Editing an Antibody Fv Against a Sulfobacillus Monooxygenase

An arginine on a strand of the antibiotic biosynthesis monooxygenase from Sulfobacillus offered two things to an antibody Fv: a positive tip to pair with and a long stem to pack against. All structures here were computed, as was every verdict on whether an edit strengthened, weakened or maintained binding.

Target sequence: MVVLTAHYVTRPEDTDAILTDLATMTELVRMHEPGCAEYRVLRRVDQPHELLLYEAYQDQAALEAHSATAYFQEIVLGRIVPRLISRERTLWTVAGDPV

Starting Fv: VH: EVQLVESGGGVVQPGRSLRLSCAASGFTFSSHDMHWVRQAPGRGLEWVAVIWDEGGLKHYVDSVKGRFTISRDNSKNTLYLQMNSLRAEDTAVYFCASADQRRADALLYWGQGTLVTVSS VL: DIQMTQSPSSLSASVGDRVTITCRASQSIGYNLNWYQQKPGKAPNLLIFAADRLQSGVPSRFSGSGSGTEFTLTISSLQPEDFAAYYCLQQVYGPATFGQGTRLEIK

Numbering runs sequentially along each chain, and residues without a VH or VL label are the target's. That arginine, Arg89, began in a salt bridge with VH Asp33 and against the ring of VH Trp52. VH Asp105 paired with nearby Arg87, while VL covered the helical stretch from Gln73 to Arg83.

The first step made VH Gln101Lys and VL Arg53Gln, and predicted affinity fell sharply. VH Gln101 had rested against Arg87, and VL Arg53 had lain near the like charge of Arg11. The variant could not be placed reliably. A lysine beside Arg87 may have been repelled, but neither edit was tested alone.

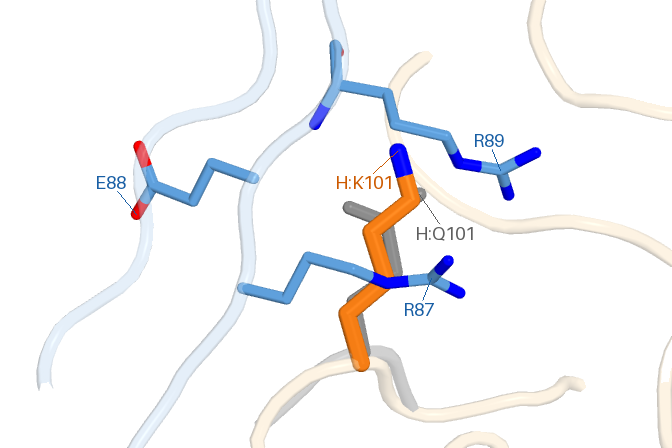
VH Gln101Lys overlaid on the earlier pose near Arg87, Glu88 and Arg89, with the old side chain gray, the new one orange and target residues blue. Only one of the repeated predictions is pictured each time, with dashes for its possible hydrogen bonds; the text follows the consensus of the predictions, so the two can differ.

The VH Asp105Gly and VL Arg53Tyr changes badly hurt predicted binding. Glycine could not keep the salt bridge to Arg87, and tyrosine put a ring near Arg11. No dependable complex emerged to show which mattered.

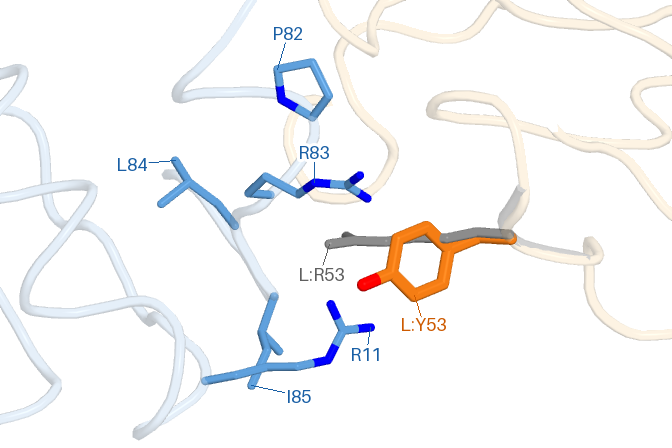
VL Arg53Tyr overlaid on the earlier pose near Arg11 and Pro82 to Ile85.

VH Gly56Glu with VL Gly94Asn was predicted to benefit binding. The VH glycine had only grazed the target, whereas glutamate lay against Leu63 and Leu91 and hydrogen-bonded to Gln60 through its backbone. VH Glu54 also gained a hydrogen bond to the Leu91 backbone. VL position 94 still just brushed Gln73, so the new VH contacts seemed the likelier cause. This design became the running best.

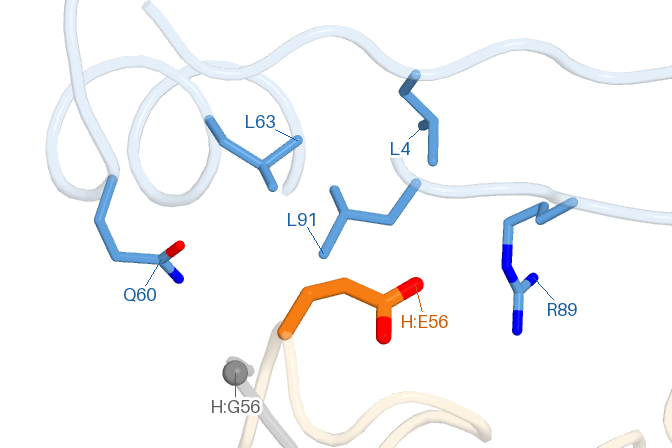
VH Gly56Glu with Leu4, Gln60, Leu63, Arg89 and Leu91.

When VH Leu57Phe and VH Asp105Thr were made, computed affinity dropped steeply. The leucine had lightly touched Gln60, Leu63 and Ser67, and the aspartate had paired with Arg87. The model found no convincing arrangement, leaving both the added bulk and the lost charge as suspects.

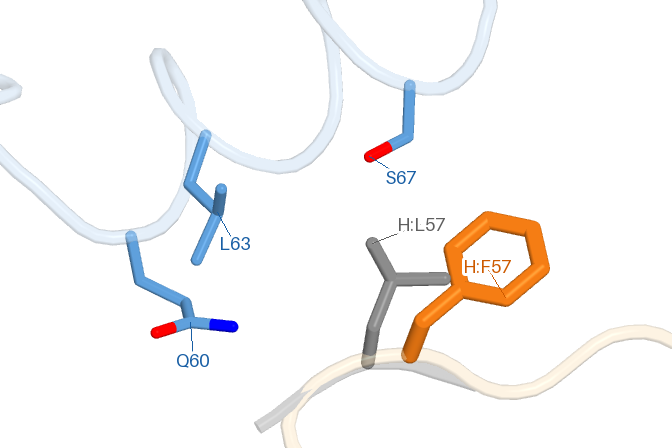
VH Leu57Phe with Gln60, Leu63 and Ser67.

The VH Glu56Phe and VL Val92Ala changes helped predicted binding. Phenylalanine kept the backbone bond to Gln60 and both leucine contacts, and also packed against Val2 and Gln60. A nonpolar ring plausibly suited this greasy patch better than a carboxylate. The alanine gave up most of the valine's contact with Gln73, Leu77 and Gly78, while the backbone of VL Asn94 gained a hydrogen bond to Gln73. Both edits were carried forward.

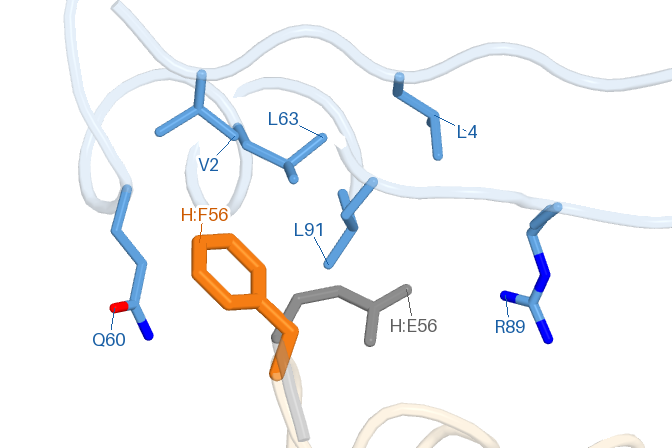
VH Glu56Phe with Val2, Leu4, Gln60, Leu63, Arg89 and Leu91.

VH Glu54Asp with VH Asp105Glu was likely, relative to the running best, to benefit binding. The shorter VH Asp54 still lay against Leu91 but lost the bond to its backbone. VH Glu105 lost the Arg87 salt bridge and only skimmed Arg87 and Val81. VH Trp52 did gain contact with Leu63, but the contacts did not fully explain the improvement. The pair joined the running best.

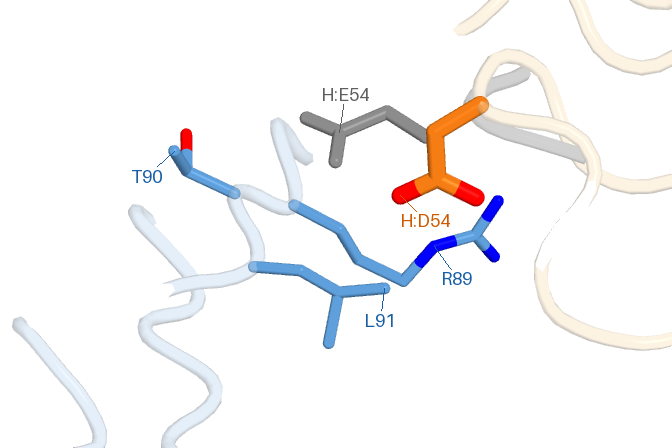
VH Glu54Asp with Arg89, Thr90 and Leu91.

With VH Arg102Gly and VL Ala92Ser, predicted affinity was about preserved. The glycine gave up the arginine's contact with Ser86. The serine traded packing on Leu77 for hydrogen bonds to the backbones of Gln73 and Gly78, and VL Arg53 settled against Arg11. Gains and losses may have cancelled, and the running best stood.

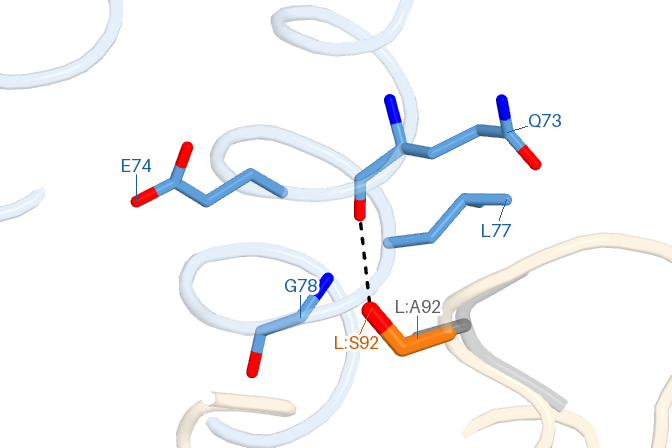
VL Ala92Ser with Gln73, Glu74, Leu77 and Gly78.

The VH Leu57Asn and VL Tyr93Gln changes greatly hurt computed binding. The leucine had leaned on Glu64, and the tyrosine on Gln73 and Glu74. The variant had no trustworthy pose, perhaps because the polar amides could not cover these helical surfaces as well.

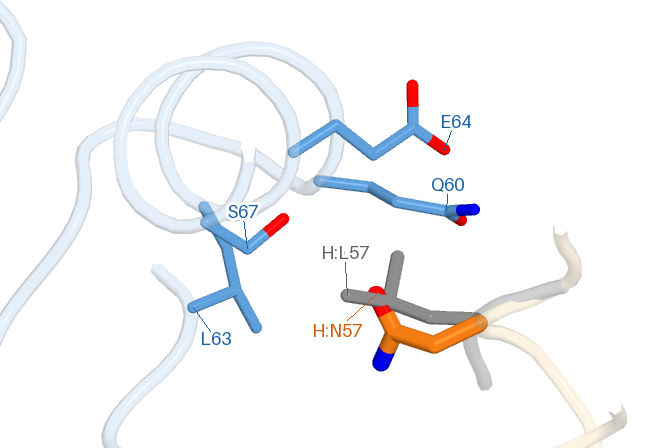
VH Leu57Asn overlaid on the earlier pose near Gln60, Leu63, Glu64 and Ser67.

VH Asp54Ser with VL Arg53Leu was likely to be neutral for binding. Serine retained little contact with Leu91. Leucine removed the like charge near Arg11, but also the arginine's packing on Arg83 and its hydrogen bonds to the backbones of Pro82 and Leu84. Relief from repulsion may have offset these losses. Neither edit was kept.

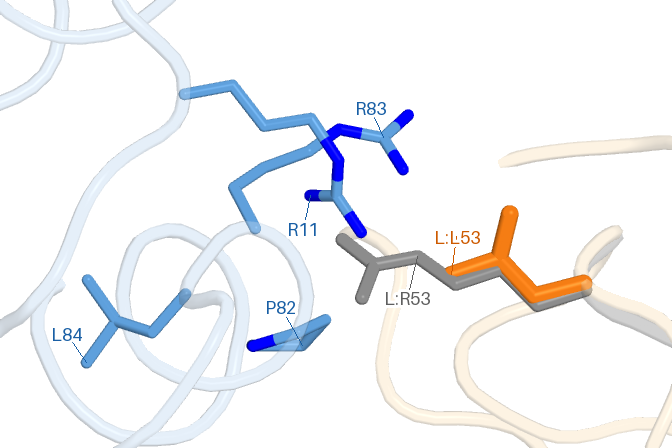
VL Arg53Leu with Arg11, Pro82, Arg83 and Leu84.

When VH Asp33Glu and VL Tyr31Trp were made, modelled affinity held roughly steady. The longer acid still paired with Arg89. Tryptophan kept the tyrosine's backbone-to-backbone bond with Gly78 and its packing on Pro82 and Arg83, and added Arg79, while VH Arg102 slipped off Ser86. Each replacement conserved the original chemistry, but the pair was not adopted.

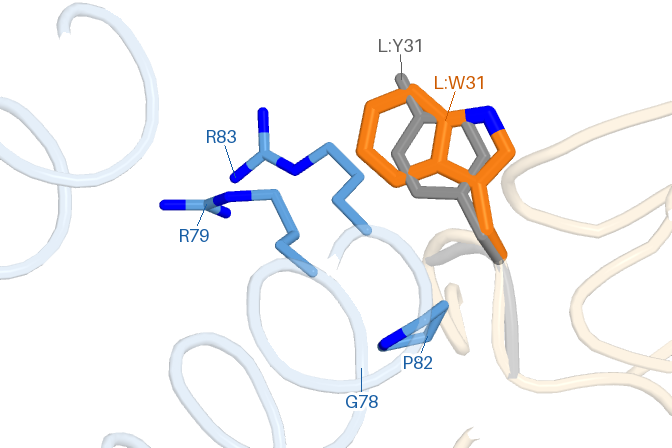
VL Tyr31Trp with Gly78, Arg79, Pro82 and Arg83.

The VH Trp52Asn and VH Phe56Gln changes severely hurt predicted binding. Asparagine left Leu63 and scarcely reached Arg89. Glutamine held on to Gln60 but lost Val2, Leu63 and Leu91, and VL Ala92 came off Leu77. A new salt bridge from VH Glu105 to Arg89 apparently could not make up for two missing rings.

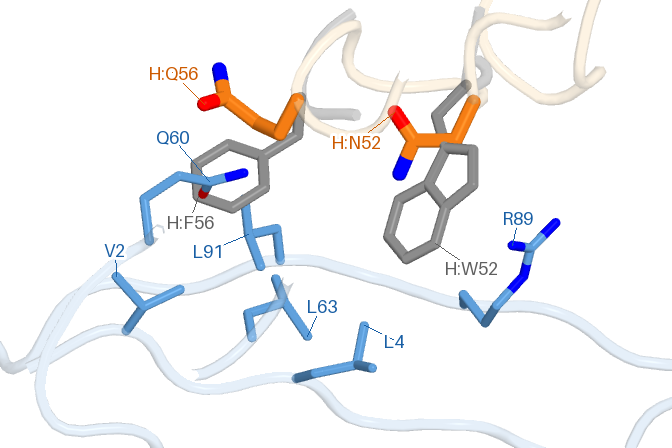
VH Trp52Asn and VH Phe56Gln with Val2, Leu4, Gln60, Leu63, Arg89 and Leu91.

VH Ser31Asp with VH Trp52Tyr was predicted to be highly detrimental. VH position 31 made no lasting contact in either form. Tyrosine still lay on Arg89 but missed Leu63. VH Phe56 lost Val2 and its bond to Gln60, and VH Arg102 lost Ser86. The larger indole may therefore have both covered Leu63 and braced its neighbors.

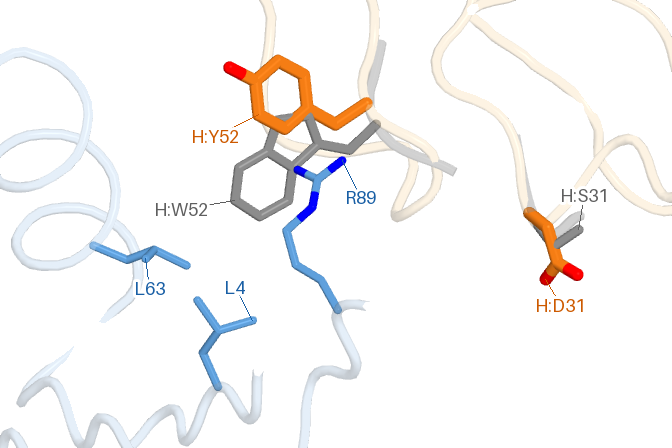
VH Trp52Tyr and VH Ser31Asp with Leu4, Leu63 and Arg89.

With VH Trp52Asp and VL Ile29Ser, computed affinity fell far below that of the running best. Despite its complementary charge, aspartate hardly met Arg89, and it left Leu63. VL position 29 only grazed Gly78 before and after. VH Phe56 lost Leu63, VH Ala104 lost Val81 and VL Ala92 lost Leu77, suggesting that the whole interface had loosened.

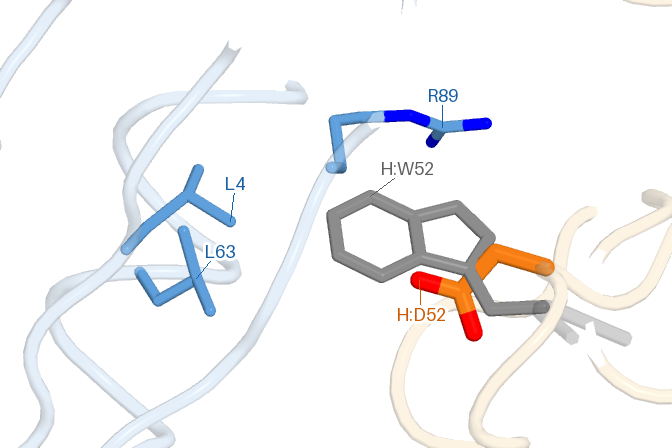
VH Trp52Asp with Leu4, Leu63 and Arg89.

The VH Asp33Leu and VL Tyr31Asn changes sharply hurt predicted binding. They removed the acid paired with Arg89 and the ring lying over Pro82 and Arg83, and no credible pose was found. Since glutamate and tryptophan had been tolerated at these positions, the charge, the ring or both probably mattered.

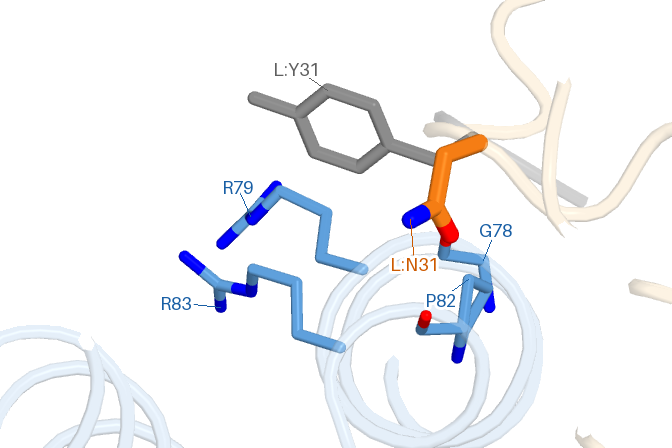
VL Tyr31Asn overlaid on the earlier pose near Gly78, Arg79, Pro82 and Arg83.

VH Phe56Asp with VH Arg102Gly was likely to be very detrimental to binding. Aspartate kept Gln60 and Leu91 but lost Val2 and Leu63, and glycine only brushed Ile85 and Ser86. The same glycine had appeared in a neutral pair, which pointed toward the lost nonpolar cover at VH position 56.

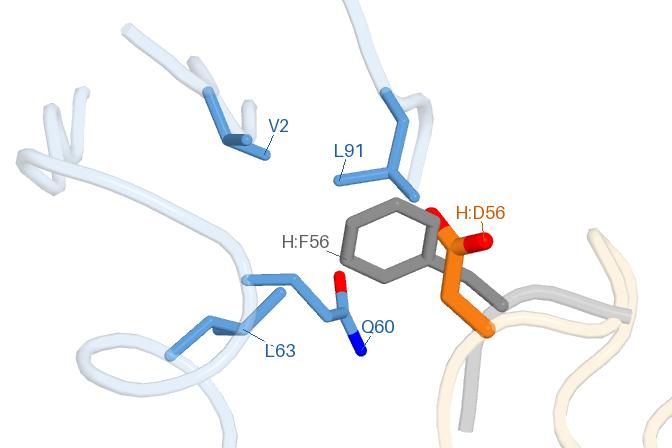
VH Phe56Asp with Val2, Gln60, Leu63 and Leu91.

When VH Asp33Glu and VH Phe56Arg were made, predicted affinity declined. The Arg89 salt bridge survived, as it had before. Arginine added a second hydrogen bond to Gln60 and still touched Leu91, but gave up Val2 and Leu63. The extra bond seemed a poor exchange for that packing.

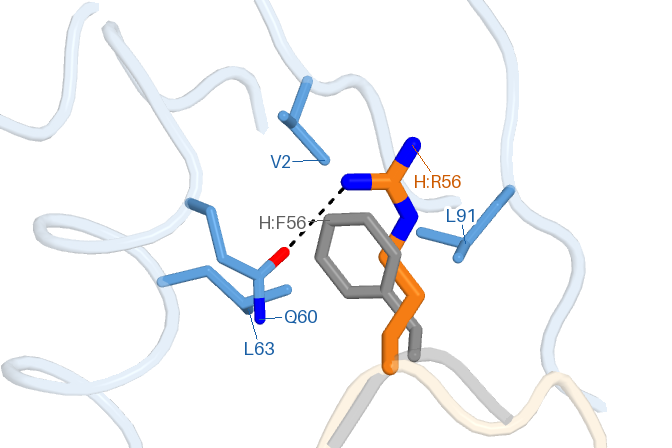
VH Phe56Arg with Val2, Gln60, Leu63 and Leu91.

The best design overall was thus the one from the sixth step, carrying VH Glu54Asp, VH Gly56Phe, VH Asp105Glu, VL Val92Ala and VL Gly94Asn. Its interface was modelled with confidence, and it was predicted to bind far better than the starting Fv.

Final Fv: VH: EVQLVESGGGVVQPGRSLRLSCAASGFTFSSHDMHWVRQAPGRGLEWVAVIWDDGFLKHYVDSVKGRFTISRDNSKNTLYLQMNSLRAEDTAVYFCASADQRRAEALLYWGQGTLVTVSS VL: DIQMTQSPSSLSASVGDRVTITCRASQSIGYNLNWYQQKPGKAPNLLIFAADRLQSGVPSRFSGSGSGTEFTLTISSLQPEDFAAYYCLQQAYNPATFGQGTRLEIK

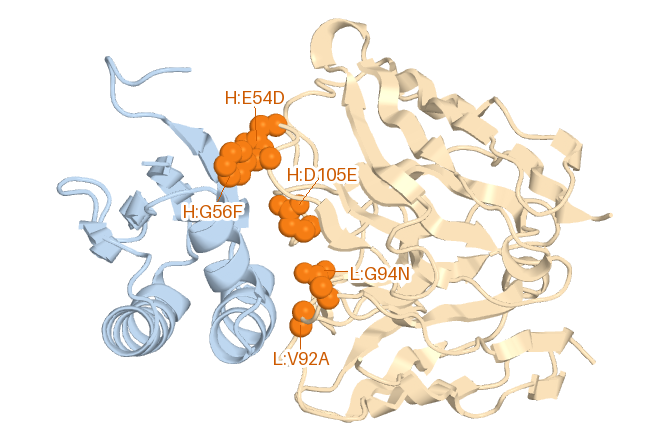
The final complex, with the target pale blue, the Fv pale orange and side chains that differ from the start as orange spheres.

Because edits came in pairs, the lessons for single positions remain inferences. The predictions favored tryptophan at VH 52, spanning Arg89 and Leu63, and phenylalanine at VH 56, covering Val2, Leu63 and Leu91. They also favored an acid at VH 33 for Arg89 and an aromatic ring at VL 31 over Pro82 and Arg83. VH 105 fared well only as an acid, although its salt bridge to Arg87 was dispensable. Small residues suited VL 92, and VH 54, VH 102 and VL 53 showed some latitude.

The modelled results argued against shrinking VH Trp52 or trading VH Phe56 for a polar or charged side chain, and less directly against replacing VH Leu57, VH Gln101 or VL Tyr93. Above all, they favored aromatic cover of the nonpolar patch beside Arg89, which added hydrogen bonds and salt bridges did not replace.